Side-chain substitutions in an antibody against an Ignisphaera aggregans MoaD/ThiS family protein

The site on this MoaD/ThiS family protein from Ignisphaera aggregans poses a mixed chemical problem. A strand offers backbone hydrogen bonds among acidic and aliphatic side chains, with a histidine-bearing loop and a partly polar helix nearby. A binder, here an antibody Fv, must cover the nonpolar patches while satisfying the polar groups it buries. All structures and binding outcomes described here are computed, not measured.

Target sequence: MRLKIKLFSVYKEAFGLHEITVELHANEITVENLINTLATISAKFNKIVKEFPPAILVNGLPLQKSDKIYGDCEVVLFPPASGGFLVKSFSSLRGTSNSKIS

Starting antibody: VH: EVQLVESGAEVKKPGASVKVSCKASGYVFTVSTIHWVRQAPGQRLEWMGWIKPGSGETKYSQKFQDRVTITRDTSASTAYMELSSLRSEDTAIYYCARQRPSVKPEGSNHWSTALEYWGQGTLVTVSS VL: QSALTQPASVSGSPGQSITISCTGTSSDVGGYNSVSWFQQHPGKAPKLMLYDVSRRPSGVSSRFSGSKSGNTASLTISGLQAEDEADYYCSSETGEYVWVFGGGTKLTVL

The predicted pose of the binder on its target:
Amino acid sequence: MRLKIKLFSVYKEAFGLHEITVELHANEITVENLINTLATISAKFNKIVKEFPPAILVNGLPLQKSDKIYGDCEVVLFPPASGGFLVKSFSSLRGTSNSKIS
Amino acid sequence: EVQLVESGAEVKKPGASVKVSCKASGYVFTVSTIHWVRQAPGQRLEWMGWIKPGSGETKYSQKFQDRVTITRDTSASTAYMELSSLRSEDTAIYYCARQRPSVKPEGSNHWSTALEYWGQGTLVTVSS
Amino acid sequence: QSALTQPASVSGSPGQSITISCTGTSSDVGGYNSVSWFQQHPGKAPKLMLYDVSRRPSGVSSRFSGSKSGNTASLTISGLQAEDEADYYCSSETGEYVWVFGGGTKLTVL
């Protein structure tokens, strides 16, 4: 599978690039395992994600750690909001809510 | 941290088979190709083949394709290399190595083929 | 599989720079930016020093640098240290999902 990953803020600094392409020798991966895979590639990213776990969009849809990513897609990693930020589950057709109350 | 831990040294007679294991930890086993590389005493590194652990797809060196079988057990995060019809020339250290996941800048056409992490090696001695 | 051509040995003094060559063909070194360099101390597994011609893995000293011109790749070690004394191997993909290694170079630090 081939993933186009857009990196914002501290995650951009970790790779020195706004966008990377990652090829994995698999057909699916969980969000958590993608983050863990990137952490094995970059020591800077590994340090940053322990302190600032990223929020994730896959083809514009917010995913949680246990959700699976399939096939070739676009991934966006962006910083968590202050304190109470939560990404809602996928019941909404109107996109991602950045509500502090979920 | 990424680790590859191979099985212990083996002594074999000519005509036997050997199966070396490579247990992976510290990463998602199914996302990276595992290679097998051997080194006879005082000789260069020789590539034997690879496996994609997710699909089980393999590729073998022309030199070894008739005698080598590479397999995996995804539930055990373990790759295996079996070499049959052993000869004294097969006396070597057998390494497993993890291929680095390919990461490139946007617009680059080049994919990484780096063998980043290596097992400690398994000595196989073939003697009569 | 054909080996990539490396010098059998090179030597240098502490603090000097040395270069190790790796010559292939247009079907491997010349055709792909997949050249890797490995350091191997006696009794140890190979250690990746460079990949994709010139990229360093995390934890590898900036004294190690790589380049390619035509069918020849080069590993340069600057500020040579006693710990750099080892065997060095290059590798390349052949574009048929097959890997090939160089014959190896023994580096002696005098």

Numbering is sequential along each chain, and antibody residues are marked heavy or light. Initially, heavy CDR-H3 runs along the target strand, pairing backbones at Thr21 and Glu23 and reaching across to helical Ile41, while CDR-H1 meets target Leu24, His25 and Asn33. Each variant is built on the current lead, the best design so far, and compared with it.

The predicted outcome of heavy Thr30Ala, Val31Ala and Arg98Gly is a large loss of target engagement. No reliable pose emerges. In the starting design, heavy Val31 in CDR-H1 rests against target Leu24 and shares a backbone hydrogen bond with His25, whereas heavy Thr30 and Arg98 only graze the target. Shortening the valine plausibly removes useful nonpolar contact, although the three substitutions cannot be separated.

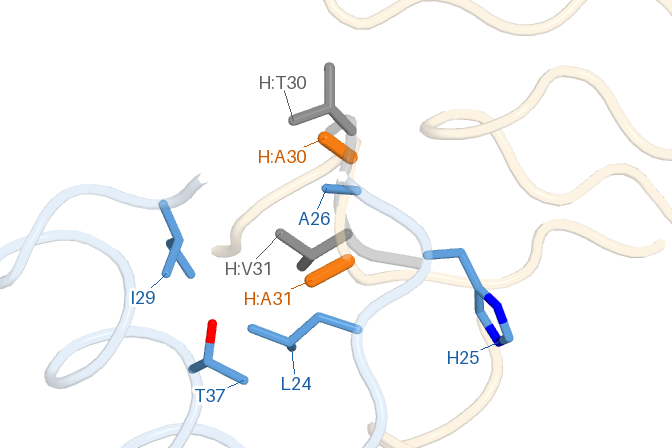
Heavy Val31Ala and Thr30Ala near target Leu24, His25 and Ala26, with old side chains gray, new ones orange and target residues blue. In every panel, a dashed line is a polar contact in that particular model; the text follows the consensus of the predictions, so the two can differ.

The heavy Val31Ala, Pro101Tyr and Glu106Met variant sharply reduces predicted binding. Again the complex cannot be placed with confidence. Besides trimming the valine, it puts a bulky phenol where heavy Pro101 in CDR-H3 meets target Ile41 and removes the acid beside target Glu19. Any relief of charge repulsion appears to be outweighed.

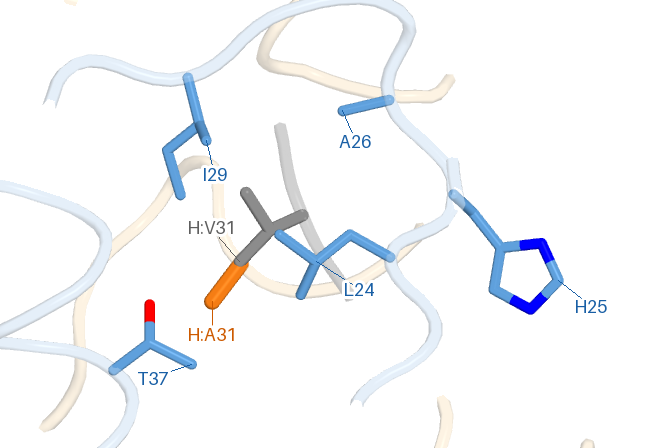
Heavy Val31Ala beside target Leu24, His25 and Ile29.

With heavy Pro105Arg included, the binder is expected to underperform the current lead. This CDR-H3 proline lies against target Leu17, and the variant yields no dependable pose. A flexible, charged arginine may be a poorer partner for leucine, or may release a loop shape that the proline ring maintains.

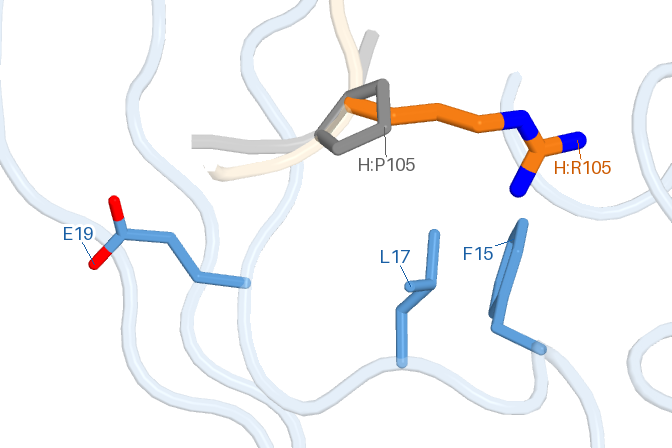
Heavy Pro105Arg near target Phe15, Leu17 and Glu19.

Once heavy Ser102Pro is made, the binder is predicted to grip the target much more tightly. Proline retains the serine's backbone hydrogen bond with target Glu23 and adds packing against that residue. Because proline has no amide hydrogen, the bond must use its carbonyl, and the ring probably helps hold CDR-H3 in shape for strand pairing. This variant becomes the current lead.

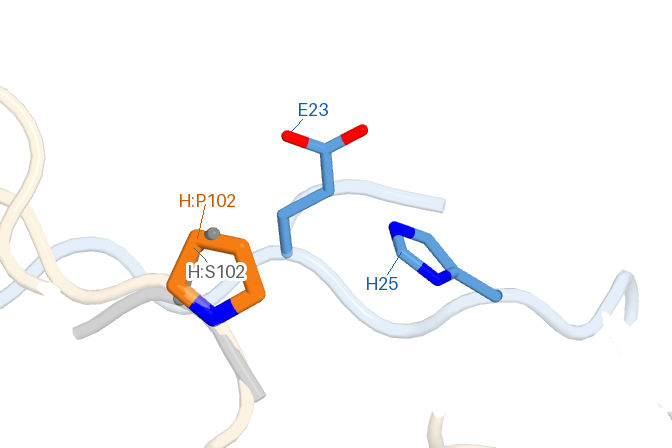
Heavy Ser102Pro beside target Glu23 and His25.

For heavy Gly54Leu, Arg98Ser and Pro105Arg, the computed outcome is a large loss. The CDR-H2 leucine gains contact with target His25 and Ala26, and heavy Arg105 still lies against target Leu17. However, serine cannot supply the hydrogen bond that heavy Arg98 now makes to target Thr40, and heavy Arg100 loses its bond to the target Ile41 backbone. A weakened hold on the helix may add to the cost already seen for Pro105Arg.

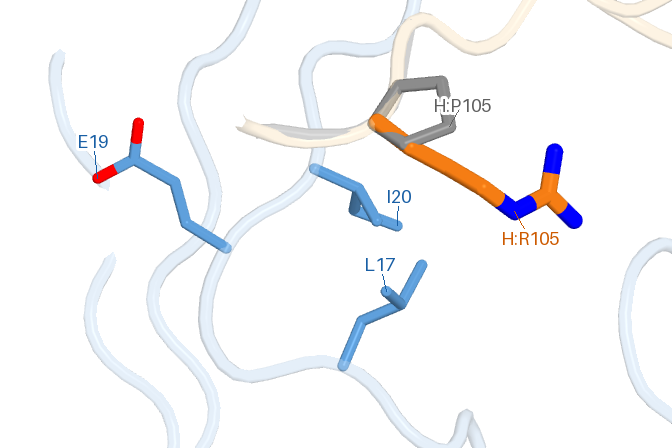
Heavy Pro105Arg near target Leu17, Glu19 and Ile20.

Combining heavy Thr33Asp and Gly54Phe with light Pro57Ala improves predicted binding. Where glycine only brushed target His25, phenylalanine spreads across Ala26, Asn27 and Glu28. Heavy Asp33 in CDR-H1 preserves a hydrogen bond to target His25 and adds packing, although heavy Val31 loses its backbone bond there. Light position 57 makes no persistent contact before or after. Better coverage of the target loop is a plausible explanation, with no single substitution isolated, and all three are carried forward.

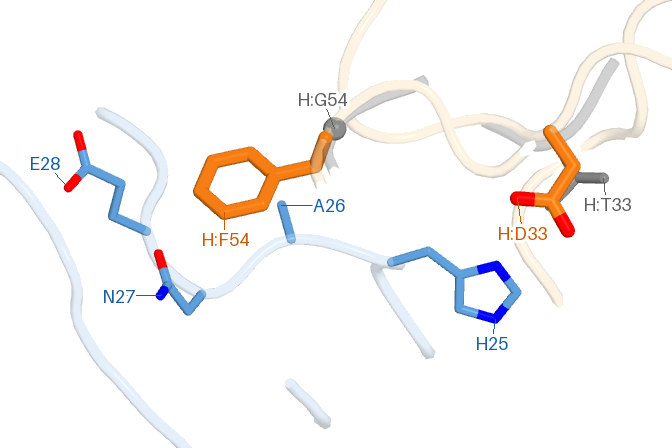
Heavy Gly54Phe and Thr33Asp beside target His25, Ala26, Asn27 and Glu28.

Carrying heavy Glu106Arg, the binder is expected to track the current lead closely. Arginine converts a like-charge encounter with target Glu19 into a salt bridge, keeping the packing and the backbone hydrogen bond that this position now makes. The better charge match brings no evident benefit, perhaps because water screens the pair. Glutamate is retained.

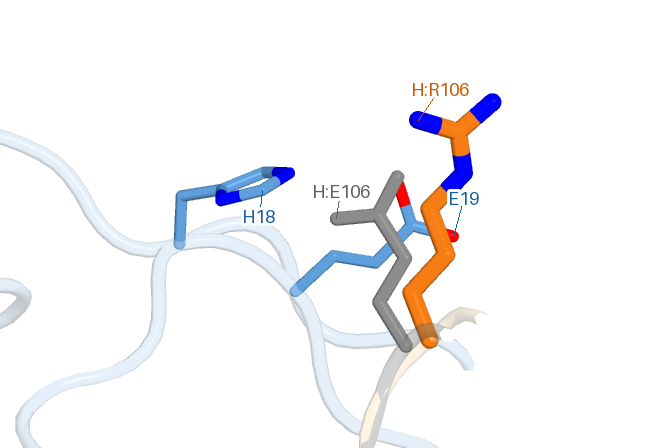
Heavy Glu106Arg beside target His18 and Glu19.

After heavy Thr30Ser, the modelled grip is about as tight as that of the current lead. Threonine only skims target His25 and Ala26, and serine skims His25. The deleted methyl group seems to contribute little at this edge of CDR-H1, and the substitution is not adopted.

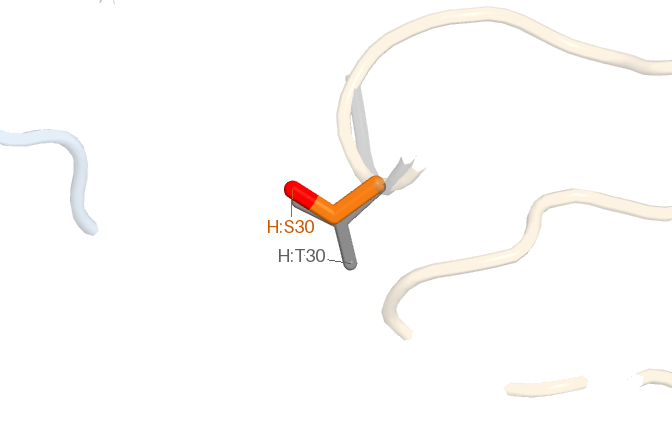
Heavy Thr30Ser, with no target residue near enough to be drawn.

The predicted result of heavy Tyr27Phe, Pro101Tyr and Glu106Ile is a large loss of engagement. Heavy position 27 remains in marginal contact with target Thr40. Heavy Tyr101 meets target Thr37 and Ile41, where proline met Leu24 and Ile41, and neighbouring heavy Arg100 loses both its packing and its hydrogen bond with Ile41. Heavy Ile106 still touches target Glu19 but lacks the backbone bond. Despite new contact between heavy Trp111 and target Val22, CDR-H3 appears less well seated, possibly through crowding by the tyrosine.

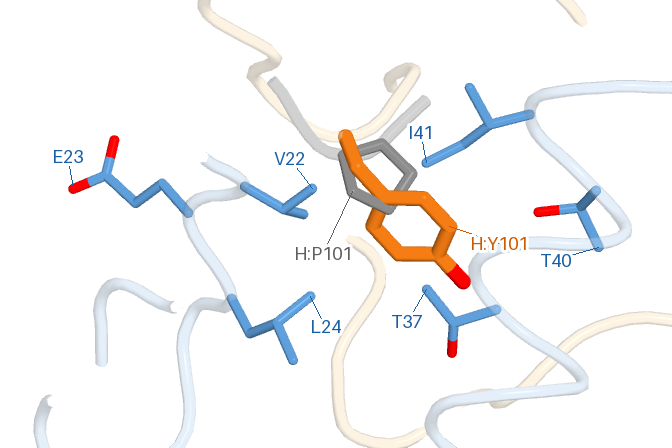
Heavy Pro101Tyr among target Leu24, Thr37, Thr40 and Ile41.

The variant with heavy Tyr27Lys, heavy Val28Ala and light Ser58Leu greatly reduces computed binding. The lysine forms a salt bridge with target Glu32, and the CDR-L2 leucine turns a glancing contact with target Ala43 into packing. Yet the pose shifts, heavy Ala28 only grazes the target Asn33 that valine covered, and heavy Arg98 loses its bond to target Thr40. The new peripheral contacts apparently fail to compensate for a disturbed fit along the helix.

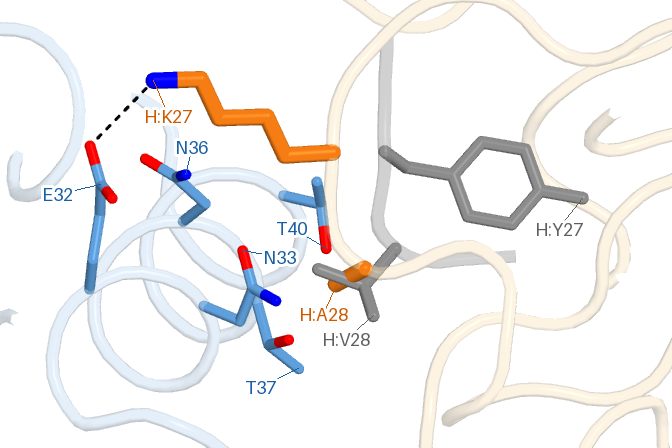
Heavy Val28Ala and Tyr27Lys near target Glu32, Asn33, Thr37 and Thr40.

With heavy Lys104Ile, heavy Glu116Phe and light Ser58Gly present, the binder is predicted to fall far short of the current lead. Its placement is uncertain. Heavy Lys104 pairs with target Thr21 through the backbone, which isoleucine could also do in principle, and the other two positions scarcely reach the target. These contacts do not explain the loss.

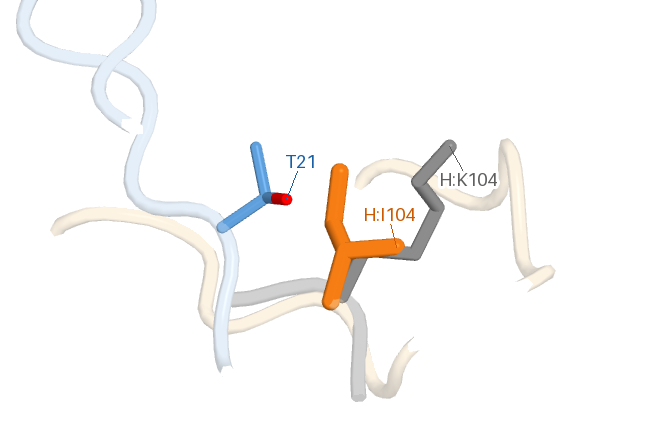
Heavy Lys104Ile beside target Thr21.

Once heavy Phe54Ile, Val103Thr and Glu106Asp are made, the expected grip is far looser. No trustworthy pose is obtained. Isoleucine lacks the flat ring that covers target Ala26 through Glu28, threonine brings a hydroxyl to the nonpolar spot between target Ile20 and Ile41, and aspartate shortens the acid facing target Glu19. Any of these could contribute.

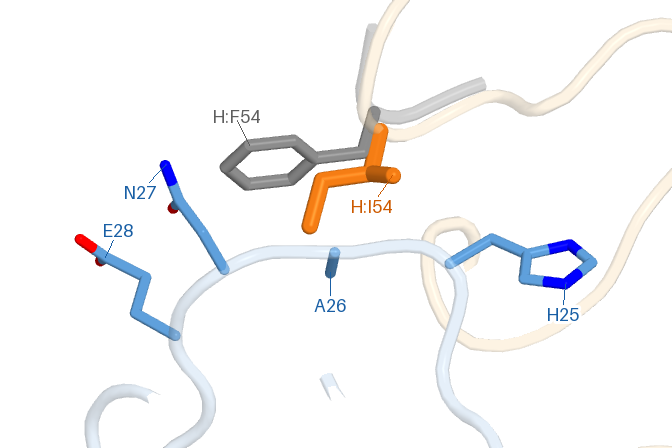
Heavy Phe54Ile near target Ala26, Asn27 and Glu28, with the variant laid onto the earlier design's pose.

The modelled outcome of heavy Pro102His, Val103Ile and Pro105His is a loss. Heavy His102 keeps the backbone bond to target Glu23 but not the packing. Heavy Ile103, although larger than valine, contacts target Ile41 without Ile20, while heavy His105 maintains contact with target Leu17. Removing two prolines probably loosens CDR-H3, and extra bulk at position 103 does not ensure a closer fit.

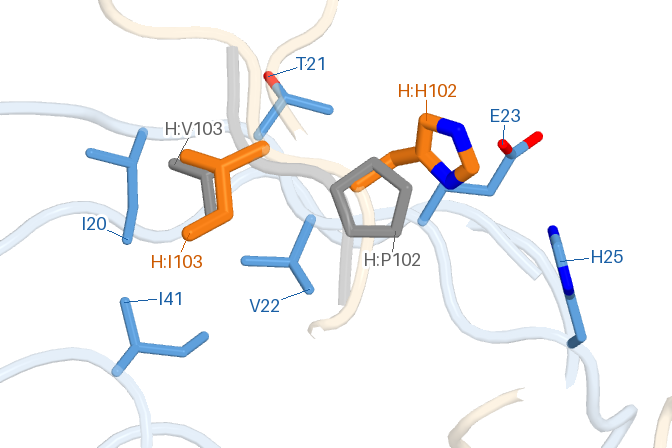
Heavy Val103Ile and Pro102His near target Ile20, Glu23 and Ile41.

The heavy Asp33Ser, Ile34Met and Gln99Leu variant improves predicted binding. Serine gives up the aspartate's hydrogen bond and packing with target His25, heavy Leu99 at the base of CDR-H3 only brushes that histidine, and heavy position 34 stays out of contact. The gains appear elsewhere: heavy Val31 recovers its backbone bond with target His25 and reaches Ile29, and heavy Pro101 gains target Thr37. Together the substitutions may let the loops settle more closely, and all three enter the current lead.

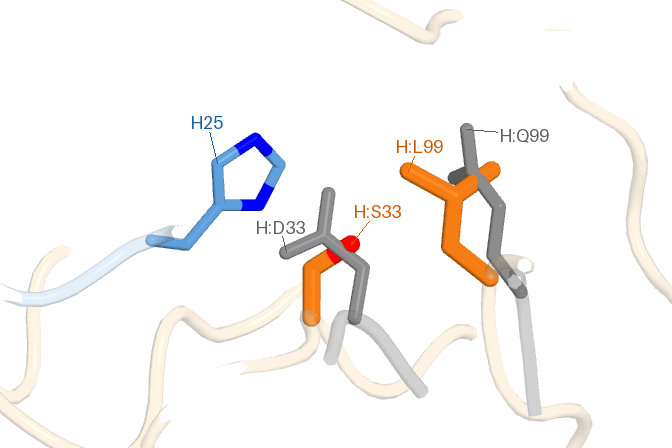
Heavy Asp33Ser and Gln99Leu near target His25.

When heavy Pro101Tyr, heavy Pro105Ile and light Tyr97Leu are included, the binder is expected to underperform the current lead by a wide margin. The pose moves. Heavy Ile105 trades target Leu17 for Phe15, Ile20 and Ile41, and heavy Pro102 and Val103 find additional nonpolar partners. However, heavy Tyr101 lacks the proline's contact with target Thr37, and the CDR-L3 leucine forfeits the tyrosine's hydrogen bond to target Glu23 and its packing against Glu23 and His25. Heavy Val31 and Arg98 also lose their hydrogen bonds, suggesting that the new packing comes at the expense of the original alignment.

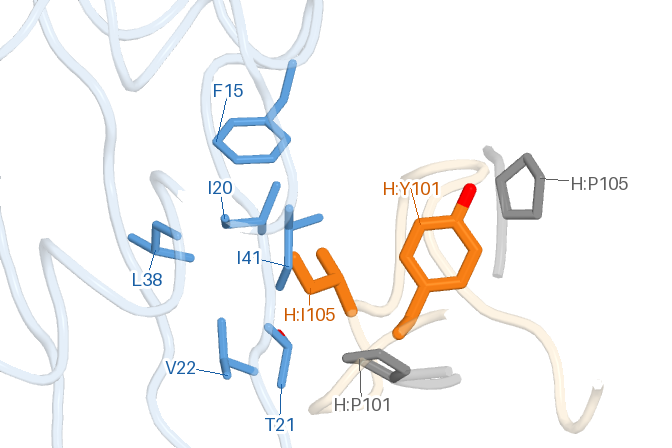
Heavy Pro105Ile and Pro101Tyr near target Phe15, Ile20 and Ile41, with the old binder laid onto the new pose.

After heavy Val28Arg, Arg100Lys and Val103Thr, the computed grip is much looser than that of the current lead. The complex has no well-defined pose. A long cation replaces the compact valine against target Asn33, lysine may not reproduce the arginine's hydrogen bond to the target Ile41 backbone, and threonine again adds polarity between target Ile20 and Ile41. Their individual costs are unresolved.

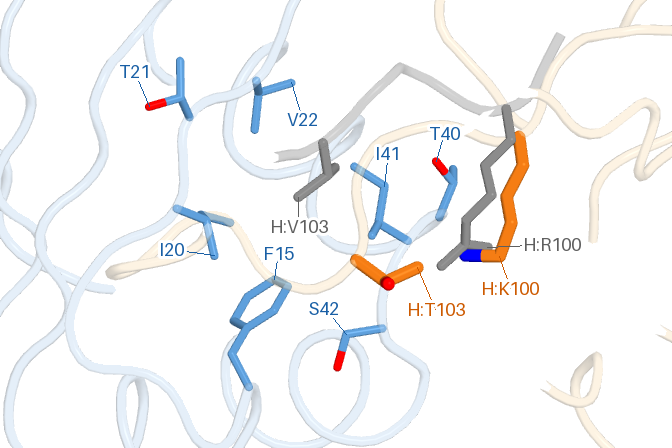
Heavy Val103Thr and Arg100Lys near target Ile20, Thr40 and Ile41, with the variant laid onto the earlier design's pose.

The predicted outcome of heavy Glu106Gln is essentially no change. Glutamine removes the like-charge pairing with target Glu19 while preserving the packing and backbone hydrogen bond. Together with the arginine variant, this suggests that charge matters little here. The current lead keeps glutamate.

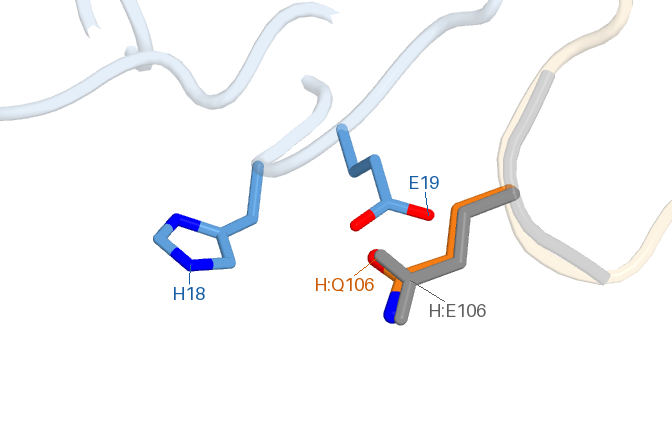
Heavy Glu106Gln beside target His18 and Glu19.

The best design overall carries heavy Thr33Ser, Ile34Met, Gly54Phe, Gln99Leu and Ser102Pro, together with light Pro57Ala. Its interface is modelled with confidence, and its predicted binding is far better than that of the starting antibody.

Final antibody: VH: EVQLVESGAEVKKPGASVKVSCKASGYVFTVSSMHWVRQAPGQRLEWMGWIKPFSGETKYSQKFQDRVTITRDTSASTAYMELSSLRSEDTAIYYCARLRPPVKPEGSNHWSTALEYWGQGTLVTVSS VL: QSALTQPASVSGSPGQSITISCTGTSSDVGGYNSVSWFQQHPGKAPKLMLYDVSRRASGVSSRFSGSKSGNTASLTISGLQAEDEADYYCSSETGEYVWVFGGGTKLTVL

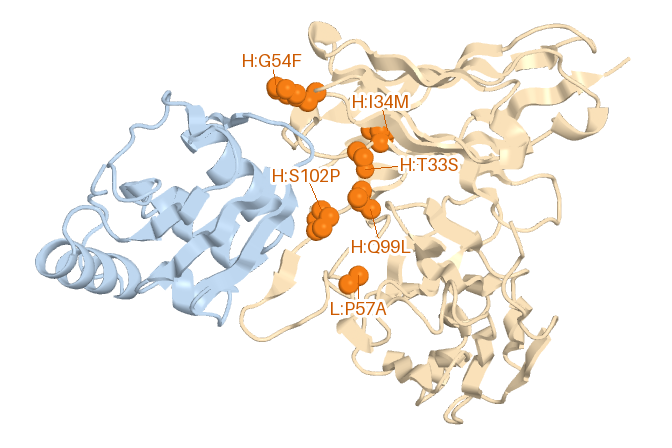
The final complex, with the target pale blue, the binder pale orange and side chains that differ from the start as orange spheres.

The predictions favor a CDR-H3 that pairs with the target strand through the backbone, with heavy positions 102, 104 and 106 opposite target Glu23, Thr21 and Glu19 and heavy Trp111 lying against the strand. Proline at heavy 102 is the only individually demonstrated gain, and proline is preferred to arginine at heavy 105 against target Leu17. At heavy 106, glutamate, glutamine and arginine serve about equally.

Other preferences rest on combined substitutions and are less certain. The predictions favor compact nonpolar side chains at heavy 28, 31, 101 and 103, facing target Asn33, Leu24, Thr37 and the Ile20 and Ile41 pair, respectively. They also favor arginines at heavy 98 and 100 for hydrogen bonds to the helix, phenylalanine at heavy 54 over the target loop, a small residue at heavy 33, and tyrosine at light 97 beside target Glu23 and His25. They argue against tyrosine at heavy 101, a hydroxyl at heavy 103, and new salt bridges or nonpolar contacts acquired at the cost of the established pose and its hydrogen bonds.